# Substitutions in a helical minibinder against UPF0235 protein GF309_12370

The starting design was a 90-residue minibinder that laid its first and third helices against the β-strands of its target, the UPF0235 protein GF309_12370 from the Asgard group. All structures and outcomes described here were predicted by computation, and none was measured in an experiment.

Target sequence: MSVSKEVIWQADAGTFLRVFVKPRSGKRNLLEEMTKNTIQLNLKSSARRGKANKELLKRVSKVLGISSGDISLVAGQRSRDKTLLIPSMEPDEIIEAFESLKEE

Starting binder: SEEATAILDELTGKAVEIPDRLHDLIPVDREASHRTINKLKRQAEEVAKAQDPDSADGKAIAKNVRLLTAFADSLLERVDEQDAERRRAQ

Predicted complex (target, then binder):
Amino acid sequence: MSVSKEVIWQADAGTFLRVFVKPRSGKRNLLEEMTKNTIQLNLKSSARRGKANKELLKRVSKVLGISSGDISLVAGQRSRDKTLLIPSMEPDEIIEAFESLKEE
Amino acid sequence: SEEATAILDELTGKAVEIPDRLHDLIPVDREASHRTINKLKRQAEEVAKAQDPDSADGKAIAKNVRLLTAFADSLLERVDEQDAERRRAQ
Repeated sequence: MSVSKEVIWQADAGTFLRVFVKPRSGKRNLLEEMTKNTIQLNLKSSARRGKANKELLKRVSKVLGISSGDISLVAGQRSRDKTLLIPSMEPDEIIEAFESLKEE
Repeated sequence: SEEATAILDELTGKAVEIPDRLHDLIPVDREASHRTINKLKRQAEEVAKAQDPDSADGKAIAKNVRLLTAFADSLLERVDEQDAERRRAQ
């Protein structure tokens, strides 16, 4: 499955990734949906006081096999539509990691 | 500081909306898109310039402004790519 450049794109600073988060989700699986046009993620934490943002970075970094310090939230701090920057990985590597969650 | 953090939060919120604005409100036009995105970059740079560069708060804000700038630059690259594709189709 290919994911559009509106969701994931490479630039000089690294790979940017847009995700739509669902806070206070009752689901345990991180990946809710992955299509050409969206990647939706389930978070347990509420959106208050940055708790969901901290959970997002921790869980995504674990999926990618990198430190949470190697992922930055660059846009959407107060929105469910978030943009992350991952300097150390290319788009295909990131997509493969998320696709592996579908098989589990 | 909380004030600087609040300003950056507002600017990053605007940055998330920029792709929609380019498609919905402004014709896909390289020059207009550059003006909008560069205005965001200038606003973020002014926030960083107002901070003490040796303080912990100032260093944190400088980092966040670099991240916002990287995002803005990536949007400029997308705009330039879209414009080039359009010119080839002519």

Helix 3 supplied most of the contact. Binder Phe71 rested on target Trp9, Phe16, Val74 and Thr83, flanked by binder Ser74, which hydrogen-bonded to target Trp9, and binder Leu67, which lay against target Ser72 and Val74. From helix 1, binder Thr12 and Val16 met target Ala75.

Each candidate was made from, and compared with, the best design up to that point, called the parent. Below, residues belong to the binder unless marked as the target's.

## Helix 3 opposite target Gln77

The first candidate changed asparagine 64 to arginine, for a large predicted gain in affinity. Asn64 had made no lasting contact, whereas Arg64 lay against target Gln77 and hydrogen-bonded to it. The longer side chain probably carried its donor groups across a gap that asparagine could not span. This candidate became the parent.

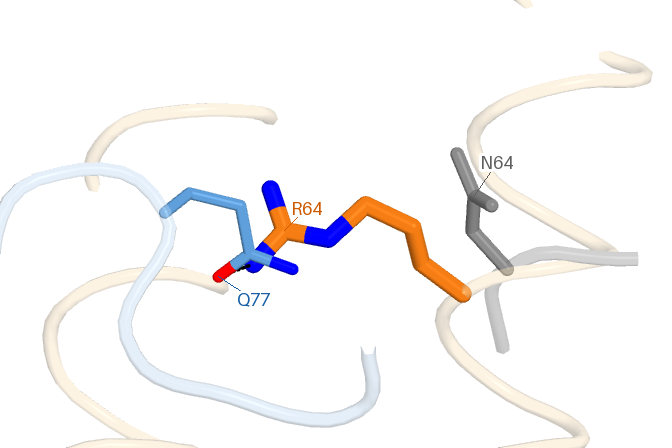
Asparagine 64 to arginine beside target Gln77, with the old side chain gray, the new one orange and the target residue blue. Each close-up shows one of several predicted models, with close polar atoms joined by dashes; a bond that most other predictions lack is treated as absent in the text.

With arginine 64 changed to glutamine, predicted affinity was lower. Gln64 only grazed target Gln77, and the hydrogen bond disappeared. Glutamine is polar but shorter and uncharged, which suggested that polarity alone could not replace arginine. Arg64 stayed.

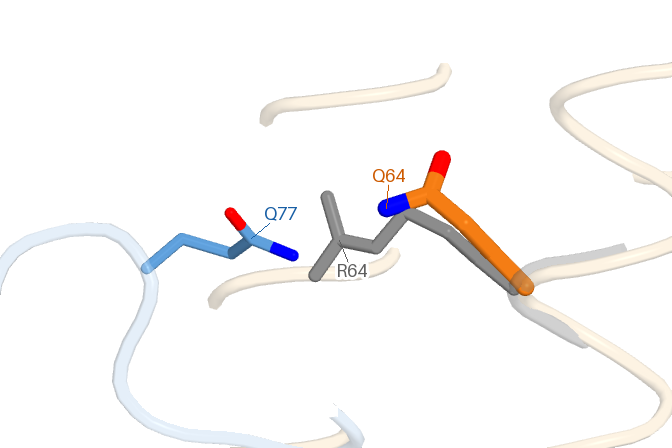
Arginine 64 to glutamine, with target Gln77.

## Along helices 1 and 3

Changing valine 16 to isoleucine, arginine 21 to alanine and leucine 67 to tyrosine together brought a large predicted loss. In the parent, Val16 had brushed target Arg18, Ala75 and Thr83, Leu67 had rested on target Ser72, and Arg21 had no stable partner on the target. The candidate could not be placed reliably and was dropped. Extra bulk at 16 or 67 may have crowded the interface, but no single substitution could be blamed.

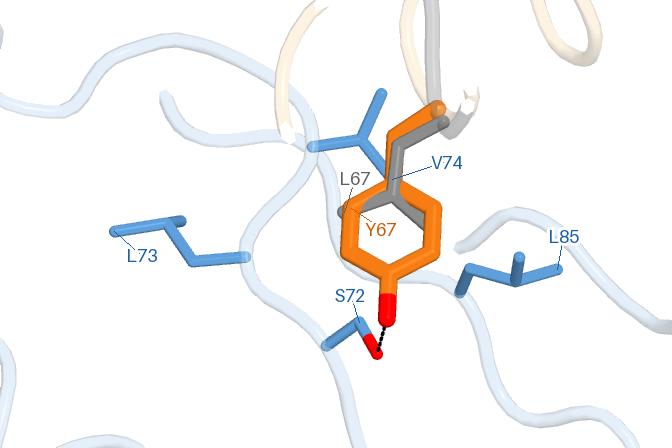
Leucine 67 to tyrosine, near target Ser72, Leu73, Val74 and Leu85.

The combination of glutamate 2 to aspartate, glutamate 77 to threonine and glutamate 81 to arginine was expected to enhance affinity. None of these positions held a steady target contact in either parent or candidate, although binder Arg78 gained a salt bridge to target Glu6. A less negative helix 3 may have suited this acidic neighbor, but the individual contributions were not separated. All three substitutions passed into the new parent.

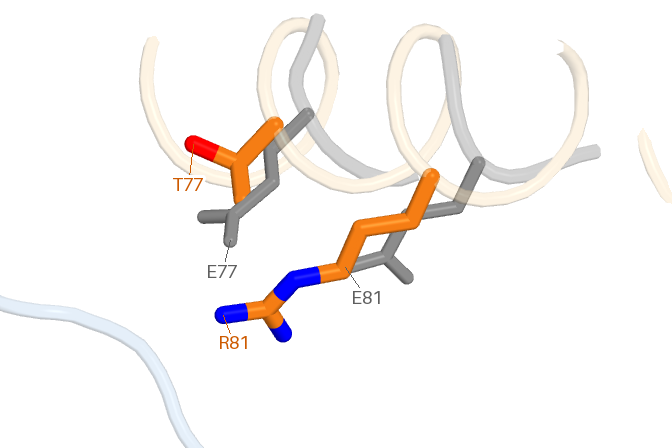
Glutamate 77 to threonine and glutamate 81 to arginine, with no target residue near enough to draw.

Predicted affinity was far lower for a candidate combining lysine 63 to glutamine, phenylalanine 71 to tyrosine and serine 74 to tryptophan. Lys63 had merely skimmed target Ser72, but Phe71 and Ser74 had both fitted against target Trp9 and Phe16. No dependable bound arrangement emerged. An added hydroxyl at 71 or a bulky indole at 74 might not fit this aromatic patch, although the effects could not be told apart. The parent was retained.

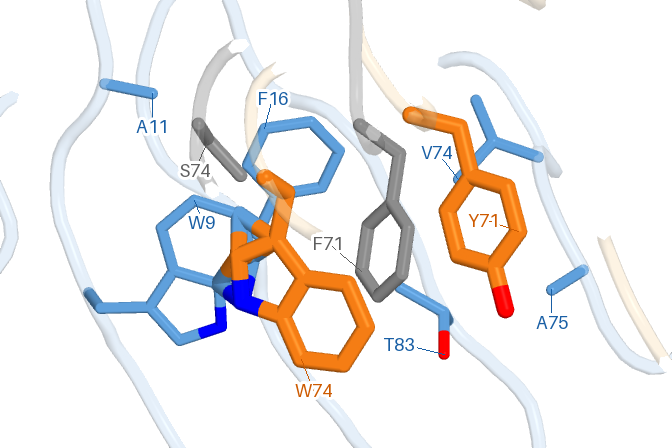
Phenylalanine 71 to tyrosine and serine 74 to tryptophan, among target Trp9, Phe16, Val74 and Thr83.

Changing aspartate 20 to isoleucine left predicted affinity about the same. Asp20 had formed a salt bridge with target Arg18 while sitting near the like charge of target Glu6. Ile20 touched that arginine only lightly, and His23 gained a hydrogen bond to target Glu6. The lost attraction was plausibly offset by the relieved repulsion and the new bond. Asp20 was kept.

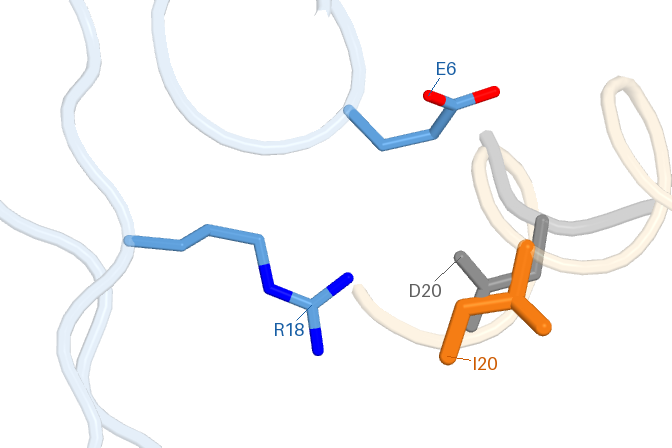
Aspartate 20 to isoleucine, with target Glu6 and Arg18.

The substitution of arginine 64 to leucine was expected to reduce affinity sharply. Leucine's side chain cannot reproduce the hydrogen bond to target Gln77, and the candidate had no convincing position on the target. Alongside asparagine and glutamine, it pointed to a preference for a long hydrogen-bond donor, perhaps a charged one. The parent kept its arginine.

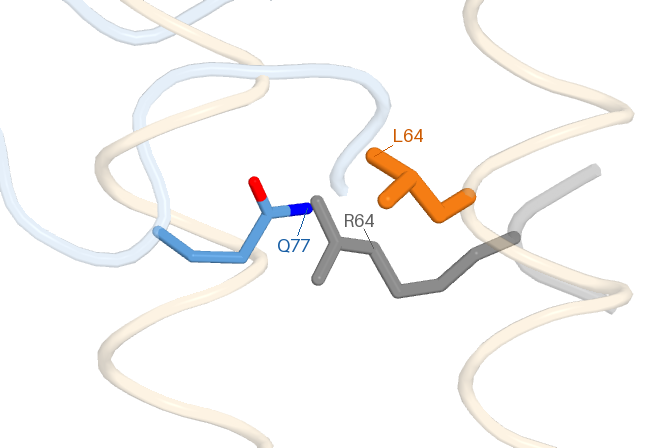
Arginine 64 to leucine, overlaid on the parent's pose beside target Gln77.

Threonine 12 to glutamate made no appreciable difference to predicted affinity. Both side chains leaned on target Ala75, a contact that the carbon atoms of either could presumably supply. His23 again picked up a hydrogen bond to target Glu6, without evident benefit, and Thr12 remained.

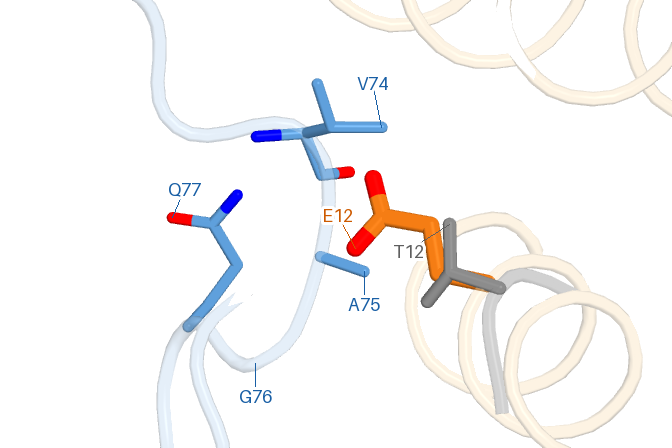
Threonine 12 to glutamate, alongside target Val74, Ala75, Gly76 and Gln77.

Serine 74 to valine produced a large predicted loss. Serine had hydrogen-bonded to target Trp9 while tucked against target Phe16; with valine, the complex could not be modelled with confidence. Valine lacks the hydroxyl and branches close to the backbone, so a missing bond, crowding or both may have been responsible. The candidate was set aside.

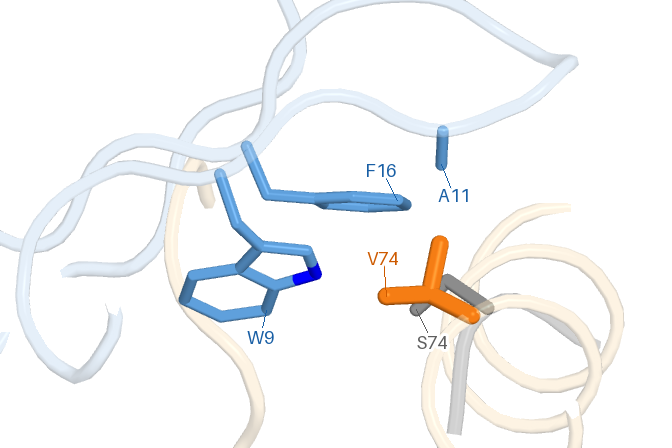
Serine 74 to valine, overlaid on the parent's pose near target Trp9, Ala11 and Phe16.

## The charged and polar borders of the interface

When proline 19 was changed to glutamate, predicted affinity was much higher. Pro19 had scarcely reached target Glu6. Glu19 lay against target Trp9 and Arg18 and formed a salt bridge with the latter. Nearby, His23 settled onto target Arg18 and hydrogen-bonded to the backbone of target Asn37, while Leu25 met target Glu6.

Charge pairing probably contributed, and removing proline, which cannot donate a backbone hydrogen bond, may also have let this part of helix 1 sit more closely. This candidate became the parent.

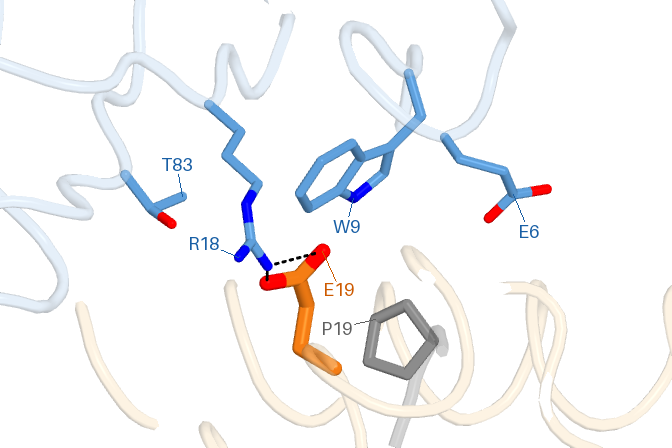
Proline 19 to glutamate, with target Glu6, Trp9, Arg18 and Thr83.

On helix 3, lysine 63 to isoleucine gave neither a predicted gain nor a loss. Lysine's glancing contact with target Ser72 vanished, and isoleucine formed nothing steady in its place, so the position appeared peripheral. The parent was unchanged.

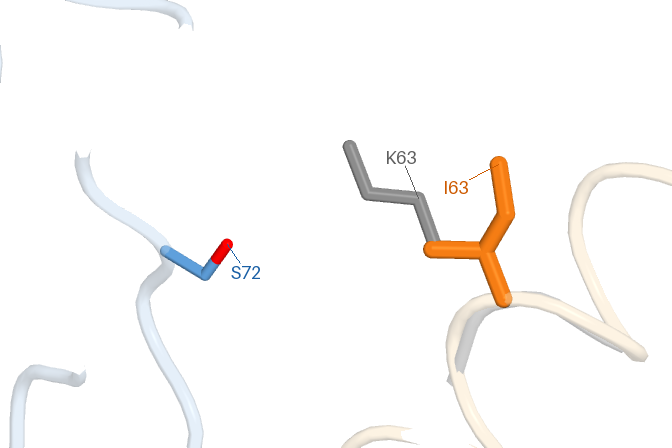
Lysine 63 to isoleucine, near target Ser72.

Glutamate 19 to histidine was expected to reduce affinity. His19 still lay against target Trp9 and Arg18, but a hydrogen bond replaced the salt bridge to the arginine. Because the packing partners were preserved, the comparison suggested that the negative charge itself mattered. Glu19 was retained.

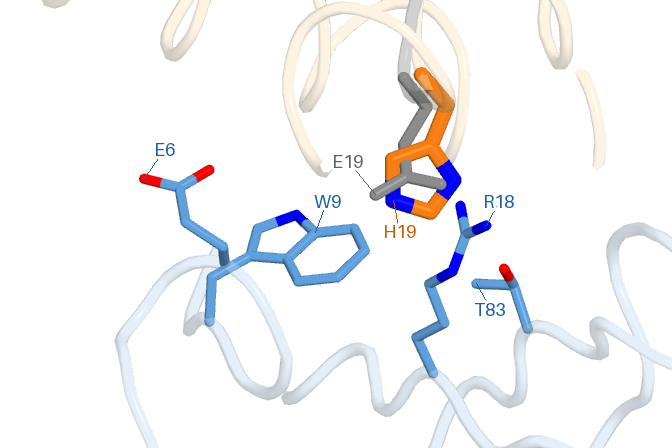
Glutamate 19 to histidine, with target Glu6, Trp9, Arg18 and Thr83.

Predicted affinity held steady when arginine 81 was changed to lysine. A faint contact with target Lys5 was lost, as was the salt bridge from binder Arg78 to target Glu6. That bridge therefore seemed dispensable in this parent, even though it had appeared alongside an earlier gain. Arg81 stayed.

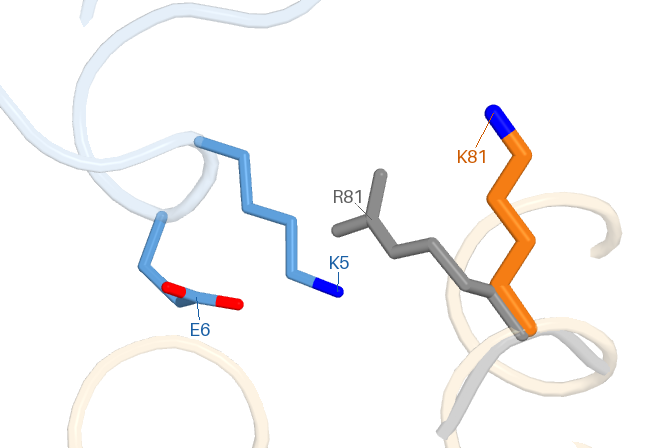
Arginine 81 to lysine, near target Lys5 and Glu6.

Histidine 23 to phenylalanine also left predicted affinity essentially level. Phe23 preserved the packing against target Glu6 and Arg18 but gave up the hydrogen bond to the backbone of target Asn37. A flat ring may thus have mattered more here than that bond. The substitution was not adopted.

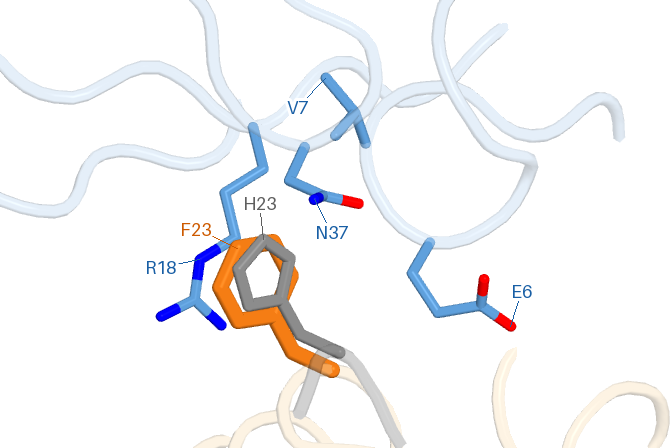
Histidine 23 to phenylalanine, among target Glu6, Val7, Arg18 and Asn37.

Changing arginine 81 to leucine had little effect on predicted affinity. Like lysine, leucine lost the light touch on target Lys5, and the bridge between binder Arg78 and target Glu6 again disappeared. Position 81 apparently did not require a positive charge. The parent stood.

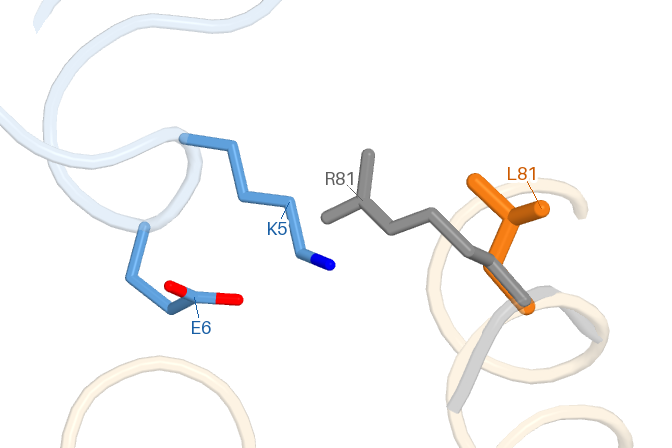
Arginine 81 to leucine, near target Lys5 and Glu6.

Histidine 23 to aspartate led to a large predicted loss. Asp23 made a salt bridge with target Arg18, but surrendered the ring's packing and its bond to target Asn37. Although Glu19 gained a hydrogen bond to target Thr83, both Glu19 and Phe71 came away from target Trp9, and binder Arg78 lost its bridge. Another carboxylate beside Glu19 and Asp20 may have competed for the same arginine and shifted the binder, costing more than the new salt bridge returned. His23 was kept.

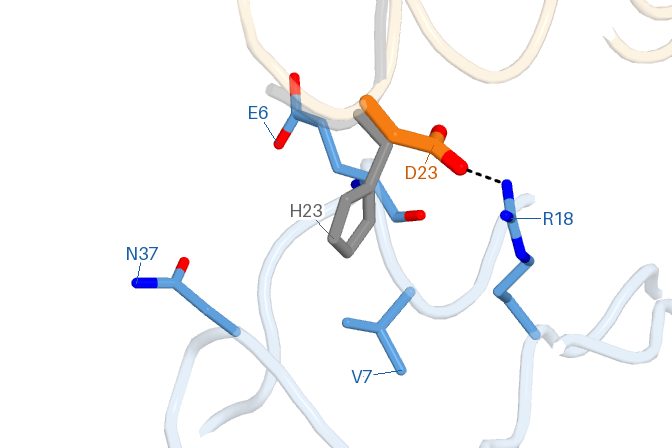
Histidine 23 to aspartate, among target Glu6, Val7, Arg18 and Asn37.

With leucine 67 changed to glutamate, predicted affinity was comparable to the parent's. Glu67 maintained the packing against target Ser72 and Val74 and added a hydrogen bond to that serine. The cost of partly removing a carboxylate from water may have cancelled the benefit. Leu67 remained.

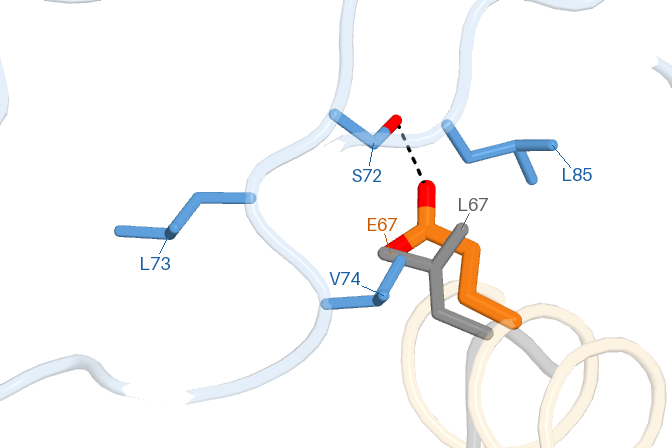
Leucine 67 to glutamate, near target Ser72, Leu73, Val74 and Leu85.

## The interface as a whole

The best design was the candidate that introduced Glu19, which also carried Asp2, Arg64, Thr77 and Arg81. Its predicted affinity was far higher than that of the starting design, and its interface was modelled with confidence.

Final binder: SDEATAILDELTGKAVEIEDRLHDLIPVDREASHRTINKLKRQAEEVAKAQDPDSADGKAIAKRVRLLTAFADSLLTRVDRQDAERRRAQ

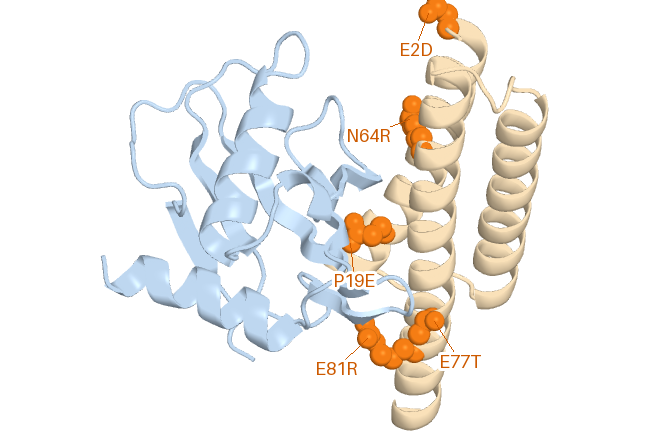
The final complex, with the target pale blue, the binder pale orange and side chains that differ from the start as orange spheres.

On helix 3, the predictions favored retaining Phe71 on the hydrophobic patch around target Trp9 and Phe16, although it was never varied alone, with the small, hydrogen-bonding Ser74 beside it. They preferred long, charged arginine at 64 to asparagine, glutamine or leucine, even though its contact with target Gln77 was not among the steady contacts of the final model. On helix 1, they favored an acidic side chain at 19 to pair with target Arg18, and a ring at 23 to lie against it.

Positions 12, 20, 63, 67 and 81 tolerated the single substitutions tried. The predictions argued most strongly against valine at 74, leucine at 64, proline at 19 and aspartate at 23, and more tentatively against adding bulk at several interface positions at once.